# Shaping an antibody against a NifU domain

The target is the NIF system FeS cluster assembly NifU C-terminal domain-containing protein.

Target sequence: MREKVEAALQQVRPALLADGGDVQLIDVKDGVVKVKLTGACGGCPMATMTLKGGIERVLKEKVPGVKEVVAV

Starting antibody Fv: VH: QVQLVQSGAEVKKPGASVKVSCKASGYISPASPLNWMRQAPGQGLEWMGWIIQLFDMAKYADKFQGRVTFTLDTSISTAYMELSRLRSDDTAVYYCARSKSLLMYFDYWGQGTLVTVSS VL: DVVMTQSPLSLPVTLGQPASISCRSSQSLLYSNGESDLHWYLQKPGQSPQLLIYKASNRASGVPDRFSGSGSGTDFTLKISRVEAEDVGVYYCMQDHSSPLTFGQGTKLEIK

Modelled complex:
């Protein structure tokens, strides 16, 4: 699962990097994916919640078994 | 440098729908939300929601849920806001706006589109 | 919803004099990084709003240094050290701390 999650995150990272943000994979366990949103992506609660929700949508679509995404 | 250019003024009857376009020029981050606001005559600003290309995802303010739809046509760099079942209190100037980045304060605004709803 | 309350709603000012506008939020806008999610816009007559101040105290690109913002948490102030004719319009505070995004009622600045 972790390898597929990393691959899916690489598809969104270029757009985030262009805007001064990034997403780091921290852990994958029991269908729960932990990520860290850095730079502009962690700049306010609305941005954090929006990106977490969007990343969750992408991962659930592309990676079987993903249940939720949490930002740490 | 980003410019947002909106469609022209519209006059509608109650019960109709309106579709406002917002065309961008210059670089547009797929991760940057496009927000929609409105401003009734002589009134303040009201947030309607946003759409994000990167995630194919939209959020609507509760007041507009079920009446408003945001869409994108990325082939022509154009966003749309459609508001249905119009009533006279929907008369307002409608704005699209976005940040330089992923944030929710707005560096770029469209020029506004007046929608008048009258019988 | 976070309610944003501006004071005053009408602000007549003599050219060259200072002006001050207050914005209060019904909830704290302070984020964990120490910044407050409060922004100021100016809407000049017949124009779209334009960003003046972001994150309580940062001037947006191209905004003259006679504009300054201060405050944290729930109480915020926009100051103009010397009002010029081009500063006429309606000033709005806005929060993006929580959904829905909400604006203050506006403060109409006029030259008397």
């Amino acid at each position: 699962m972790r390898e597929k999650v990393e691959a899916a995150l690489q598809q969104v990272r270029p757009a985030l990097l262009a805007d001064g943000g990034d997403v780091q994979l921290i852990d994958v366990k029991d269908g729960v994916v932990k990520v860290k949103l850095t730079g502009a992506c962690g700049g306010c609660p609305m941005a954090t919640m929006t990106l977490k929700g969007g990343i969750e949508r992408v991962l659930k679509e592309k990676v079987p078994g993903v249940k939720e995404v949490v930002a740490v | 440098q980003v410019q947002l250019v909106q469609s022209g003024a519209e006059v509608k009857k109650p019960g109709a729908s309106v579709k406002v376009s917002c065309k961008a020029s210059g670089y547009i981050s797929p991760a940057s939300p496009l927000n929609w606001m409105r401003q009734a005559p002589g009134q303040g600003l009201e947030w309607m929601g946003w759409i994000i290309q990167l995630f194919d995802m939209a959020k609507y303010a509760d007041k507009f849920q079920g009446r408003v739809t945001f869409t994108l046509d990325t082939s022509i760099s154009t966003a749309y806001m459609e508001l249905s079942r119009l009533r006279s209190d929907d008369t307002a100037v409608y704005y699209c706006a976005r940040s330089k980045s992923l944030l929710m304060y707005f560096d770029y605004w469209g020029q506004g589109t007046l929608v008048t709803v009258s019988s | 919803d976070v309610v944003m309350t501006q004071s005053p709603l009408s602000l007549p000012v003599t050219l060259g004099q200072p002006a001050s506008i207050s914005c209060r939020s019904s909830q704290s806008l302070l984020y964990s990084n120490g910044e407050s999610d409060l922004h100021w816009y100016l809407q000049k007559p017949g124009q779209s709003p334009q960003l003046l101040i972001y994150k309580a105290s940062n001037r947006a690109s191209g905004v003259p240094d006679r504009f300054s913002g201060s405050g944290s948490g729930t109480d915020f102030t926009l100051k103009i050290s010397r009002v010029e004719a081009e500063d006429v319009g309606v000033y709005y505070c806005m929060q993006d701390h929580s959904s829905p995004l909400t604006f203050g009622q506006g403060t109409k600045l006029e030259i008397k």

Every structure and outcome here is a computational prediction, and none comes from an experiment.

## 1. Tyrosine in place of H:Ala31

We begin with tyrosine in place of H:Ala31, which only grazes the target's Ala15, Leu16 and Asp19. (H: and L: mark the antibody's heavy and light chains, target residues have no prefix, and each chain is numbered sequentially.)

The modelled interface deteriorates, so the starting design remains our incumbent, the best so far. Tyrosine does rest against Ala15 and Asp19, but H:Pro30 loses Ala15, H:Leu54 loses Val12 and H:Leu102 loses Cys41. The ring probably makes room for itself by displacing its neighbors.

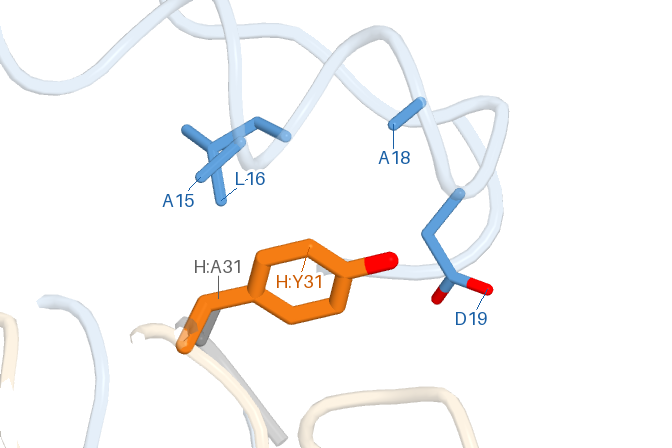
Tyrosine in place of H:Ala31 near Ala15, Leu16, Ala18 and Asp19, with the old side chain gray, the new one orange and target residues blue. Dashes in these pictures mark polar contacts in a single prediction; the text follows the consensus of the predictions, so the two can differ.

## 2. Phenylalanine in place of L:Asp37

On the light chain, L:Asp37 lies at the fringe of Gly43, Cys44 and Pro45. With phenylalanine there, the variant ranks higher and becomes the incumbent.

The ring packs against Cys44 and Pro45. Elsewhere, H:Ile52 reaches Thr50, H:Leu102 reaches Ala40 and L:Tyr31 hydrogen-bonds to the Gly42 backbone, although L:Lys55 loses its bond to Gly43. Cysteine and proline offer a largely nonpolar surface, which plausibly suits a ring better than a carboxylate.

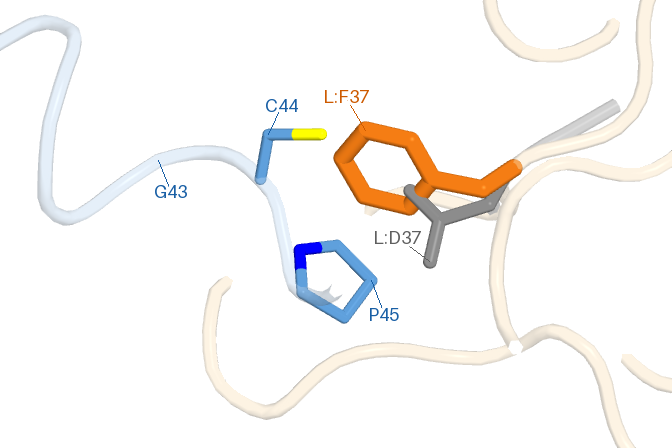
Phenylalanine in place of L:Asp37, beside Gly43, Cys44 and Pro45.

## 3. Asparagine in place of L:Phe37

Now we exchange that ring on Cys44 and Pro45 for asparagine. This comes out behind in the prediction. Asparagine hardly reaches either residue, and L:Tyr31 loses its hydrogen bonds to Gly42 and Thr48. Removing the original charge therefore seems insufficient without the ring's packing.

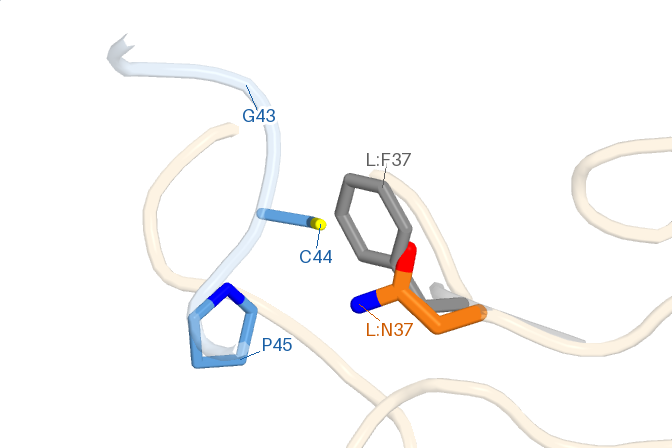
Asparagine in place of L:Phe37, with Gly43, Cys44 and Pro45.

## 4. Leucine in place of L:Ser99

L:Ser99 sits against Met46. What does leucine do here? The prediction is essentially level, and serine stays. Leucine touches Met49 as well as Met46, so an added contact need not bring an advantage.

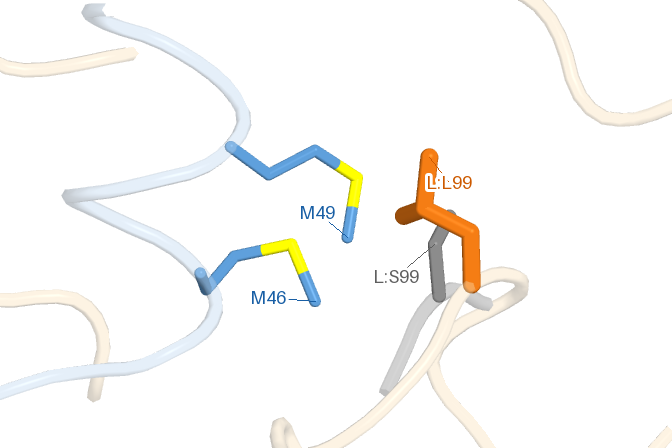
Leucine in place of L:Ser99, next to Met46 and Met49.

## 5. Lysine in place of H:Ile52

Next we put lysine in place of H:Ile52, which leans on Thr50. The modelled interface deteriorates sharply.

Lysine hydrogen-bonds to Thr50, but H:Pro30 leaves Ala15, H:Met57 leaves Gly53 and L:Tyr31 loses its bond to Thr48. Burying a charge means stripping away its water, and the new hydrogen bond probably cannot repay that cost.

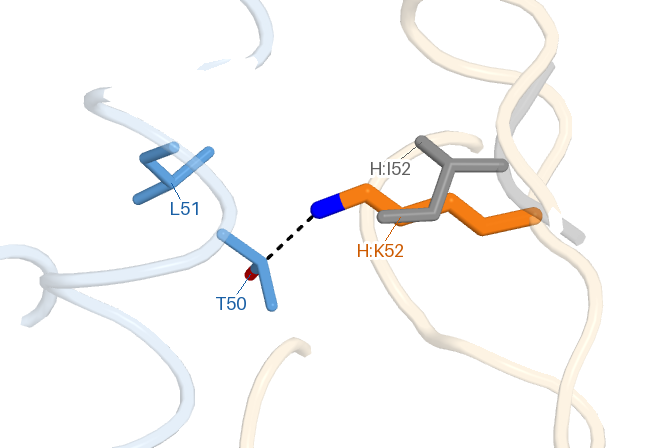
Lysine in place of H:Ile52, near Thr50 and Leu51.

## 6. Tryptophan in place of H:Ile52

Suppose the same isoleucine on Thr50 becomes tryptophan. The variant ranks lower. The indole covers Thr50 and Leu51, and nearby residues gain contacts, yet H:Met57 loses Gly54 and the bond from L:Tyr31 to Thr48 goes again. Taken with lysine, this suggests a space suited to a compact, nonpolar side chain.

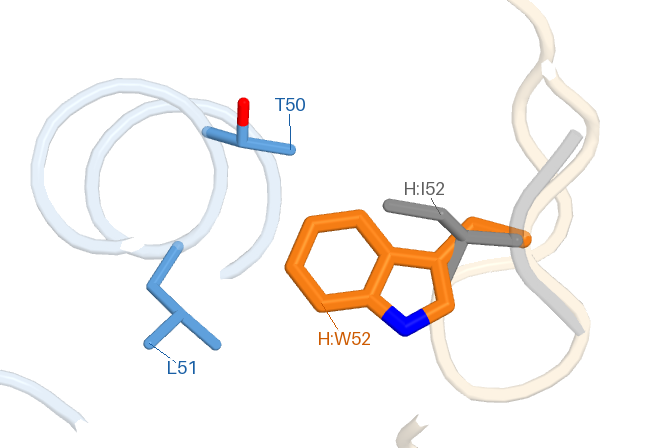
Tryptophan in place of H:Ile52, alongside Thr50 and Leu51.

## 7. Arginine in place of L:Ser99

We return to the serine against Met46, this time with arginine. It comes out behind in the prediction. Arginine still touches Met46, so the contacts do not explain the result, though a charge may be unwelcome beside methionine.

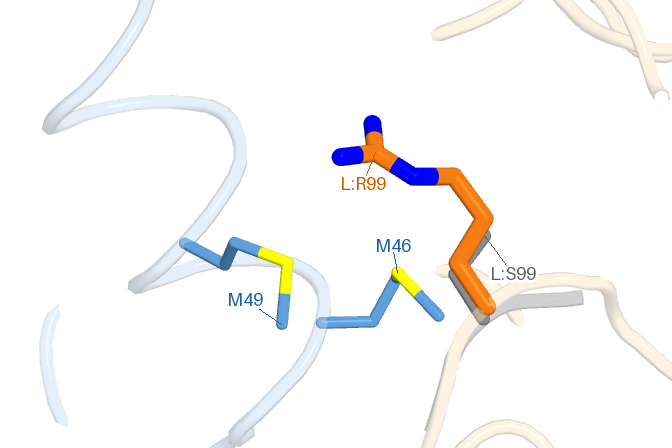
Arginine in place of L:Ser99, with Met46 and Met49.

## 8. Leucine in place of H:Ser29

H:Ser29 makes a hydrogen bond to Asp19. When leucine takes its place, the modelled interface deteriorates. Leucine lies against Asp19, but its side chain cannot donate a hydrogen bond. The likely cost is leaving a carboxylate with hydrocarbon where it had a polar partner.

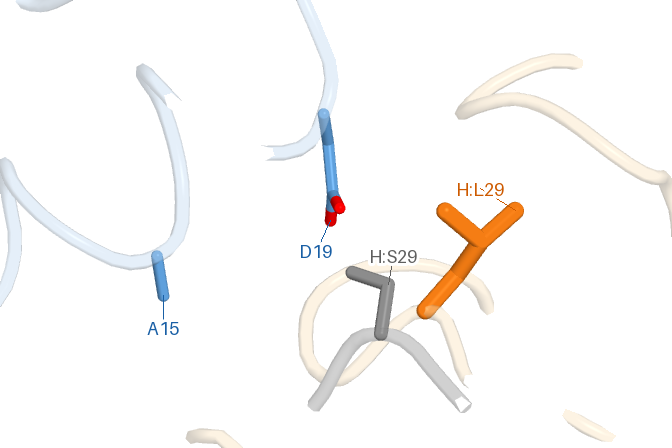
Leucine in place of H:Ser29, near Ala15 and Asp19.

## 9. Glycine in place of L:Ser99

Glycine in place of L:Ser99 removes a side chain that touches Met46. The ranking scarcely moves, and we keep serine. Contact with Met46 becomes faint, H:Leu102 loses Cys41 and L:Tyr31 loses its bond to Thr48. With glycine and leucine both tolerated, packing at this position appears to count for little.

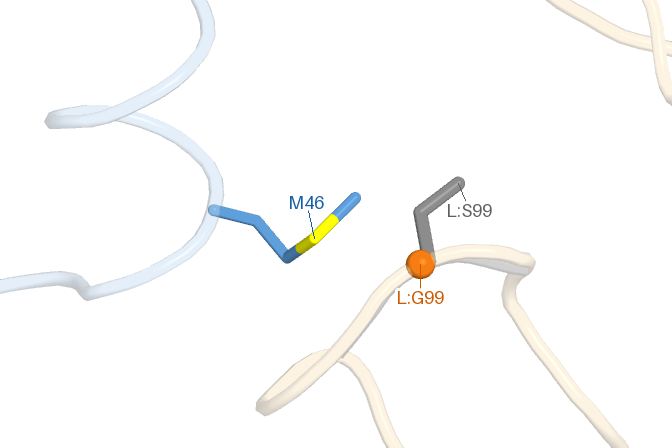
Glycine in place of L:Ser99, beside Met46.

## 10. Aspartate in place of L:Tyr31

L:Tyr31 lies across Gly43, Cys44 and Pro45 while hydrogen-bonding to Thr48 and the Gly42 backbone. With aspartate there, the variant ranks lower.

Of those contacts, only Pro45 remains. L:Asn33 also loses its bond to Gly43, L:Ser99 leaves Met46 and H:Ile52 leaves Thr50. A short, charged side chain apparently cannot replace tyrosine's combination of broad ring and polar tip.

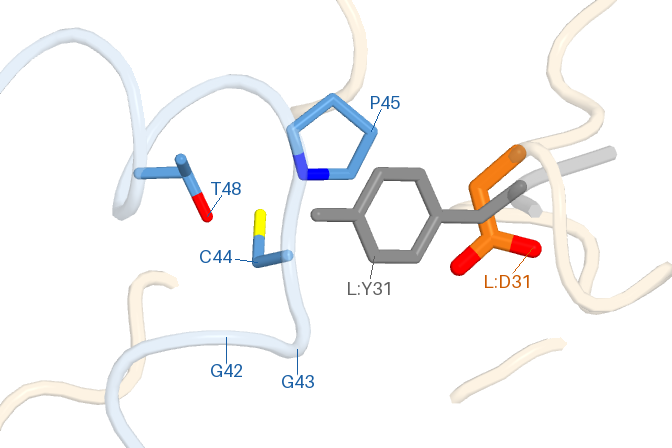
Aspartate in place of L:Tyr31, with Gly42, Gly43, Cys44, Pro45 and Thr48.

## 11. Tryptophan in place of H:Met104

In the third heavy-chain loop, we try tryptophan in place of H:Met104, which contacts Met46. The modelled interface improves, and the mutation is carried forward.

Tryptophan keeps Met46 and extends to Ala47 and Thr50, while H:Ile52 gives up Thr50. H:Phe55 gains Val12, and H:Leu102 trades packing against Asp19 and Ala40 for Ala47 and Leu51. The broad indole probably covers surface that methionine left open.

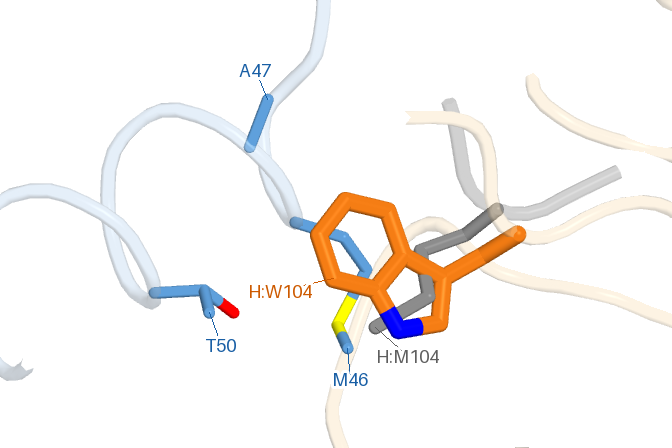
Tryptophan in place of H:Met104, near Met46, Ala47 and Thr50.

## 12. Tryptophan in place of H:Asp56

H:Asp56 meets Arg57 through a salt bridge and a backbone hydrogen bond. With tryptophan there, the prediction is about even, so aspartate stays. Tryptophan merely brushes Arg57. The salt bridge seems dispensable, perhaps because water serves those charges nearly as well.

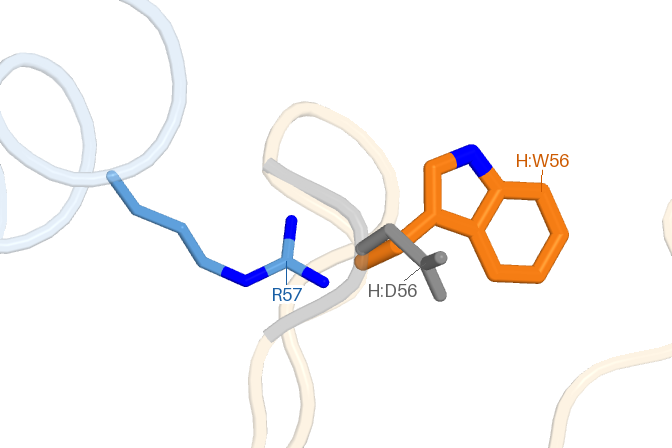
Tryptophan in place of H:Asp56, next to Arg57.

## 13. Serine in place of L:Asp96

Now consider serine in place of L:Asp96, which has only glancing contact with Pro45 and Met46. The variant comes out ahead in the prediction and takes over as incumbent.

Serine's own contact is just as faint. However, H:Trp104 gains Cys44, and H:Leu102 returns to Asp19 and Ala40 from Ala47 and Leu51. The benefit may be indirect, with removal of a charge near nonpolar surface letting the heavy-chain loop settle.

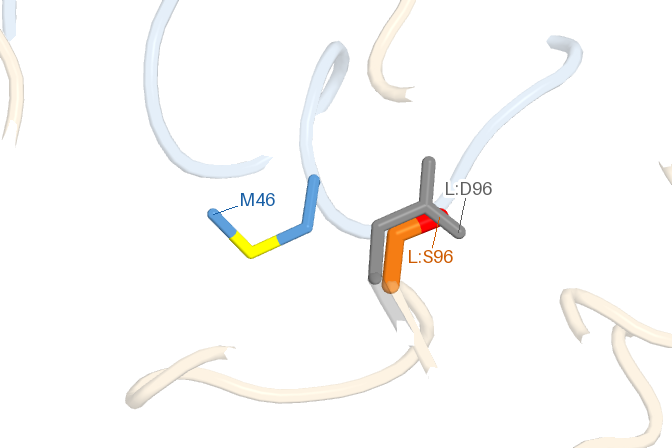
Serine in place of L:Asp96, near Met46.

## 14. Methionine in place of H:Trp104

H:Trp104 now spans Cys44, Met46, Ala47 and Thr50. What if we restore methionine? The variant ranks far lower.

Methionine holds only Met46. Although H:Leu103 picks up Cys44, H:Leu102 loses Ala40 and its backbone hydrogen bond with Asp19, and L:Tyr31 loses its bond to Thr48. Tryptophan appears to support the surrounding interface as well as its own patch.

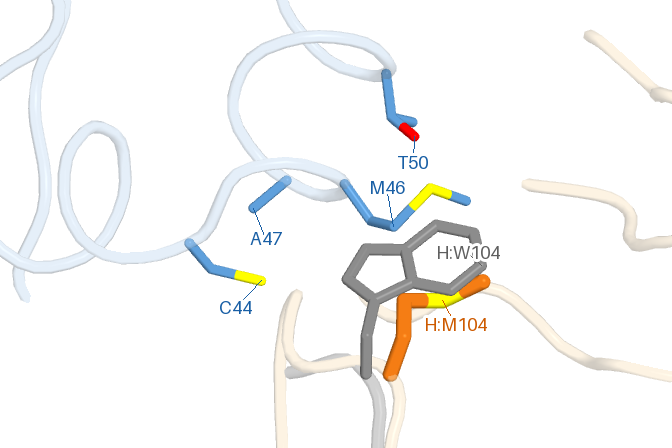
Methionine in place of H:Trp104, with Cys44, Met46, Ala47 and Thr50.

## 15. Tyrosine in place of L:Phe37

This mutation adds a hydroxyl to the ring resting on Cys44 and Pro45. The modelled interface deteriorates.

Tyrosine retains that packing and bonds to the Gly43 backbone. Meanwhile L:Tyr31 loses its bond to Gly42, H:Trp104 loses Cys44 and H:Pro30 loses Ala15. Accommodating the hydroxyl probably disturbs an arrangement that fits the plain ring.

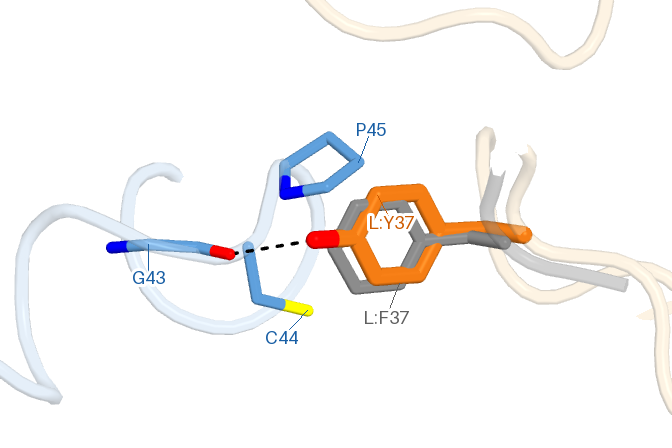
Tyrosine in place of L:Phe37, beside Gly43, Cys44 and Pro45.

## 16. Leucine in place of H:Phe55

H:Phe55 lies along a target helix at Leu51, Gly54 and Ile55, with a backbone hydrogen bond to Arg57. Leucine in its place comes out behind in the prediction.

It keeps that bond, Leu51 and Gly54, but exchanges Ile55 for Thr50. Among other shifts, H:Met57 loses Gly53 and H:Leu102 loses Asp19. A flat ring likely fits the shallow surface over Gly54 better than a branched chain does.

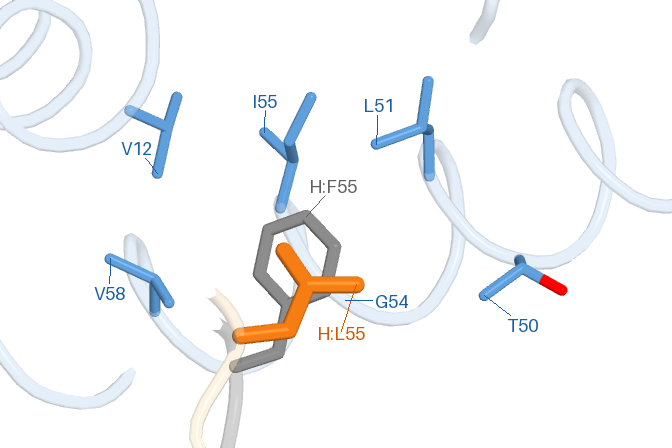
Leucine in place of H:Phe55, among Val12, Thr50, Leu51, Gly54, Ile55 and Val58.

## 17. Phenylalanine in place of H:Trp104

Here phenylalanine replaces the indole over Cys44, Met46, Ala47 and Thr50. It ranks lower than the incumbent. The smaller ring keeps Met46 and Thr50 but misses Cys44 and Ala47, and H:Leu102 shifts away from Asp19 and Ala40. Aromatic character alone seems insufficient without tryptophan's reach.

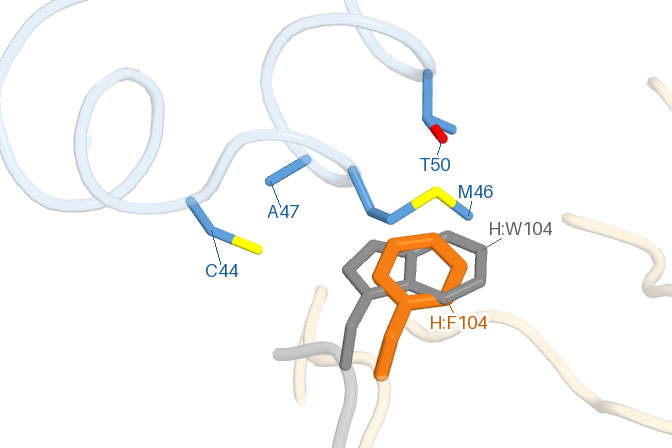
Phenylalanine in place of H:Trp104, near Cys44, Met46, Ala47 and Thr50.

## 18. Arginine in place of H:Ser101

H:Ser101 touches Asp19, and we put arginine in its place. The modelled interface is much the same, so the incumbent stands. Arginine rests against Asp19 without forming a salt bridge, which may be why the opposite charge earns nothing.

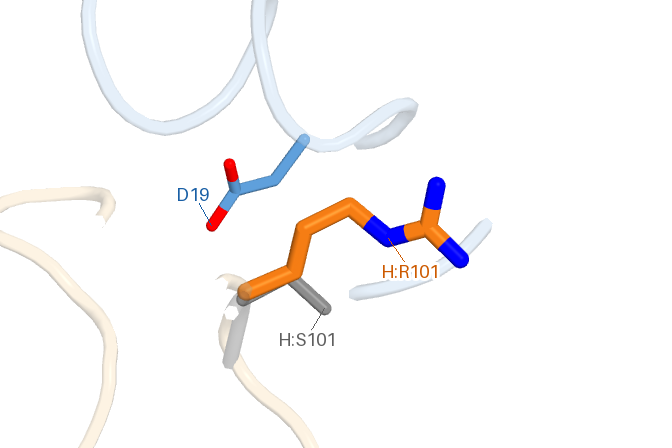
Arginine in place of H:Ser101, beside Asp19.

## What this target wants from a binder

The best design overall is variant 13, with phenylalanine in place of L:Asp37, tryptophan in place of H:Met104 and serine in place of L:Asp96. It ranks far higher than the start, and its interface is predicted with confidence.

Final sequence: VH: QVQLVQSGAEVKKPGASVKVSCKASGYISPASPLNWMRQAPGQGLEWMGWIIQLFDMAKYADKFQGRVTFTLDTSISTAYMELSRLRSDDTAVYYCARSKSLLWYFDYWGQGTLVTVSS VL: DVVMTQSPLSLPVTLGQPASISCRSSQSLLYSNGESFLHWYLQKPGQSPQLLIYKASNRASGVPDRFSGSGSGTDFTLKISRVEAEDVGVYYCMQSHSSPLTFGQGTKLEIK

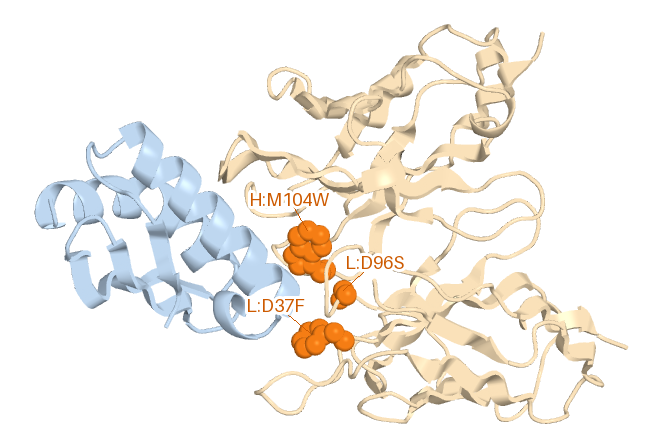
The whole final complex, with the target pale blue, the antibody pale orange and side chains that differ from the start as orange spheres.

The predictions favor aromatic cover for the target from Gly42 to Ile55, with a particular ring at each position. L:Tyr31 combines packing with hydrogen bonds, L:Phe37 meets Cys44 and Pro45, H:Trp104 reaches from Cys44 to Thr50, and H:Phe55 lies over Gly54. Around these, they favor a hydrogen-bond donor for Asp19 at H:Ser29, a compact nonpolar residue at H:Ile52 and a small neutral one at L:Ser96.

There is more freedom at H:Asp56, H:Ser101 and L:Ser99, though arginine at L:Ser99 is disfavored. The predictions argue against bulk at H:Ala31, charge or bulk at H:Ile52, a hydroxyl on L:Phe37 and shrinking any of the central rings. They also suggest judging each new contact by what its neighbors give up to allow it.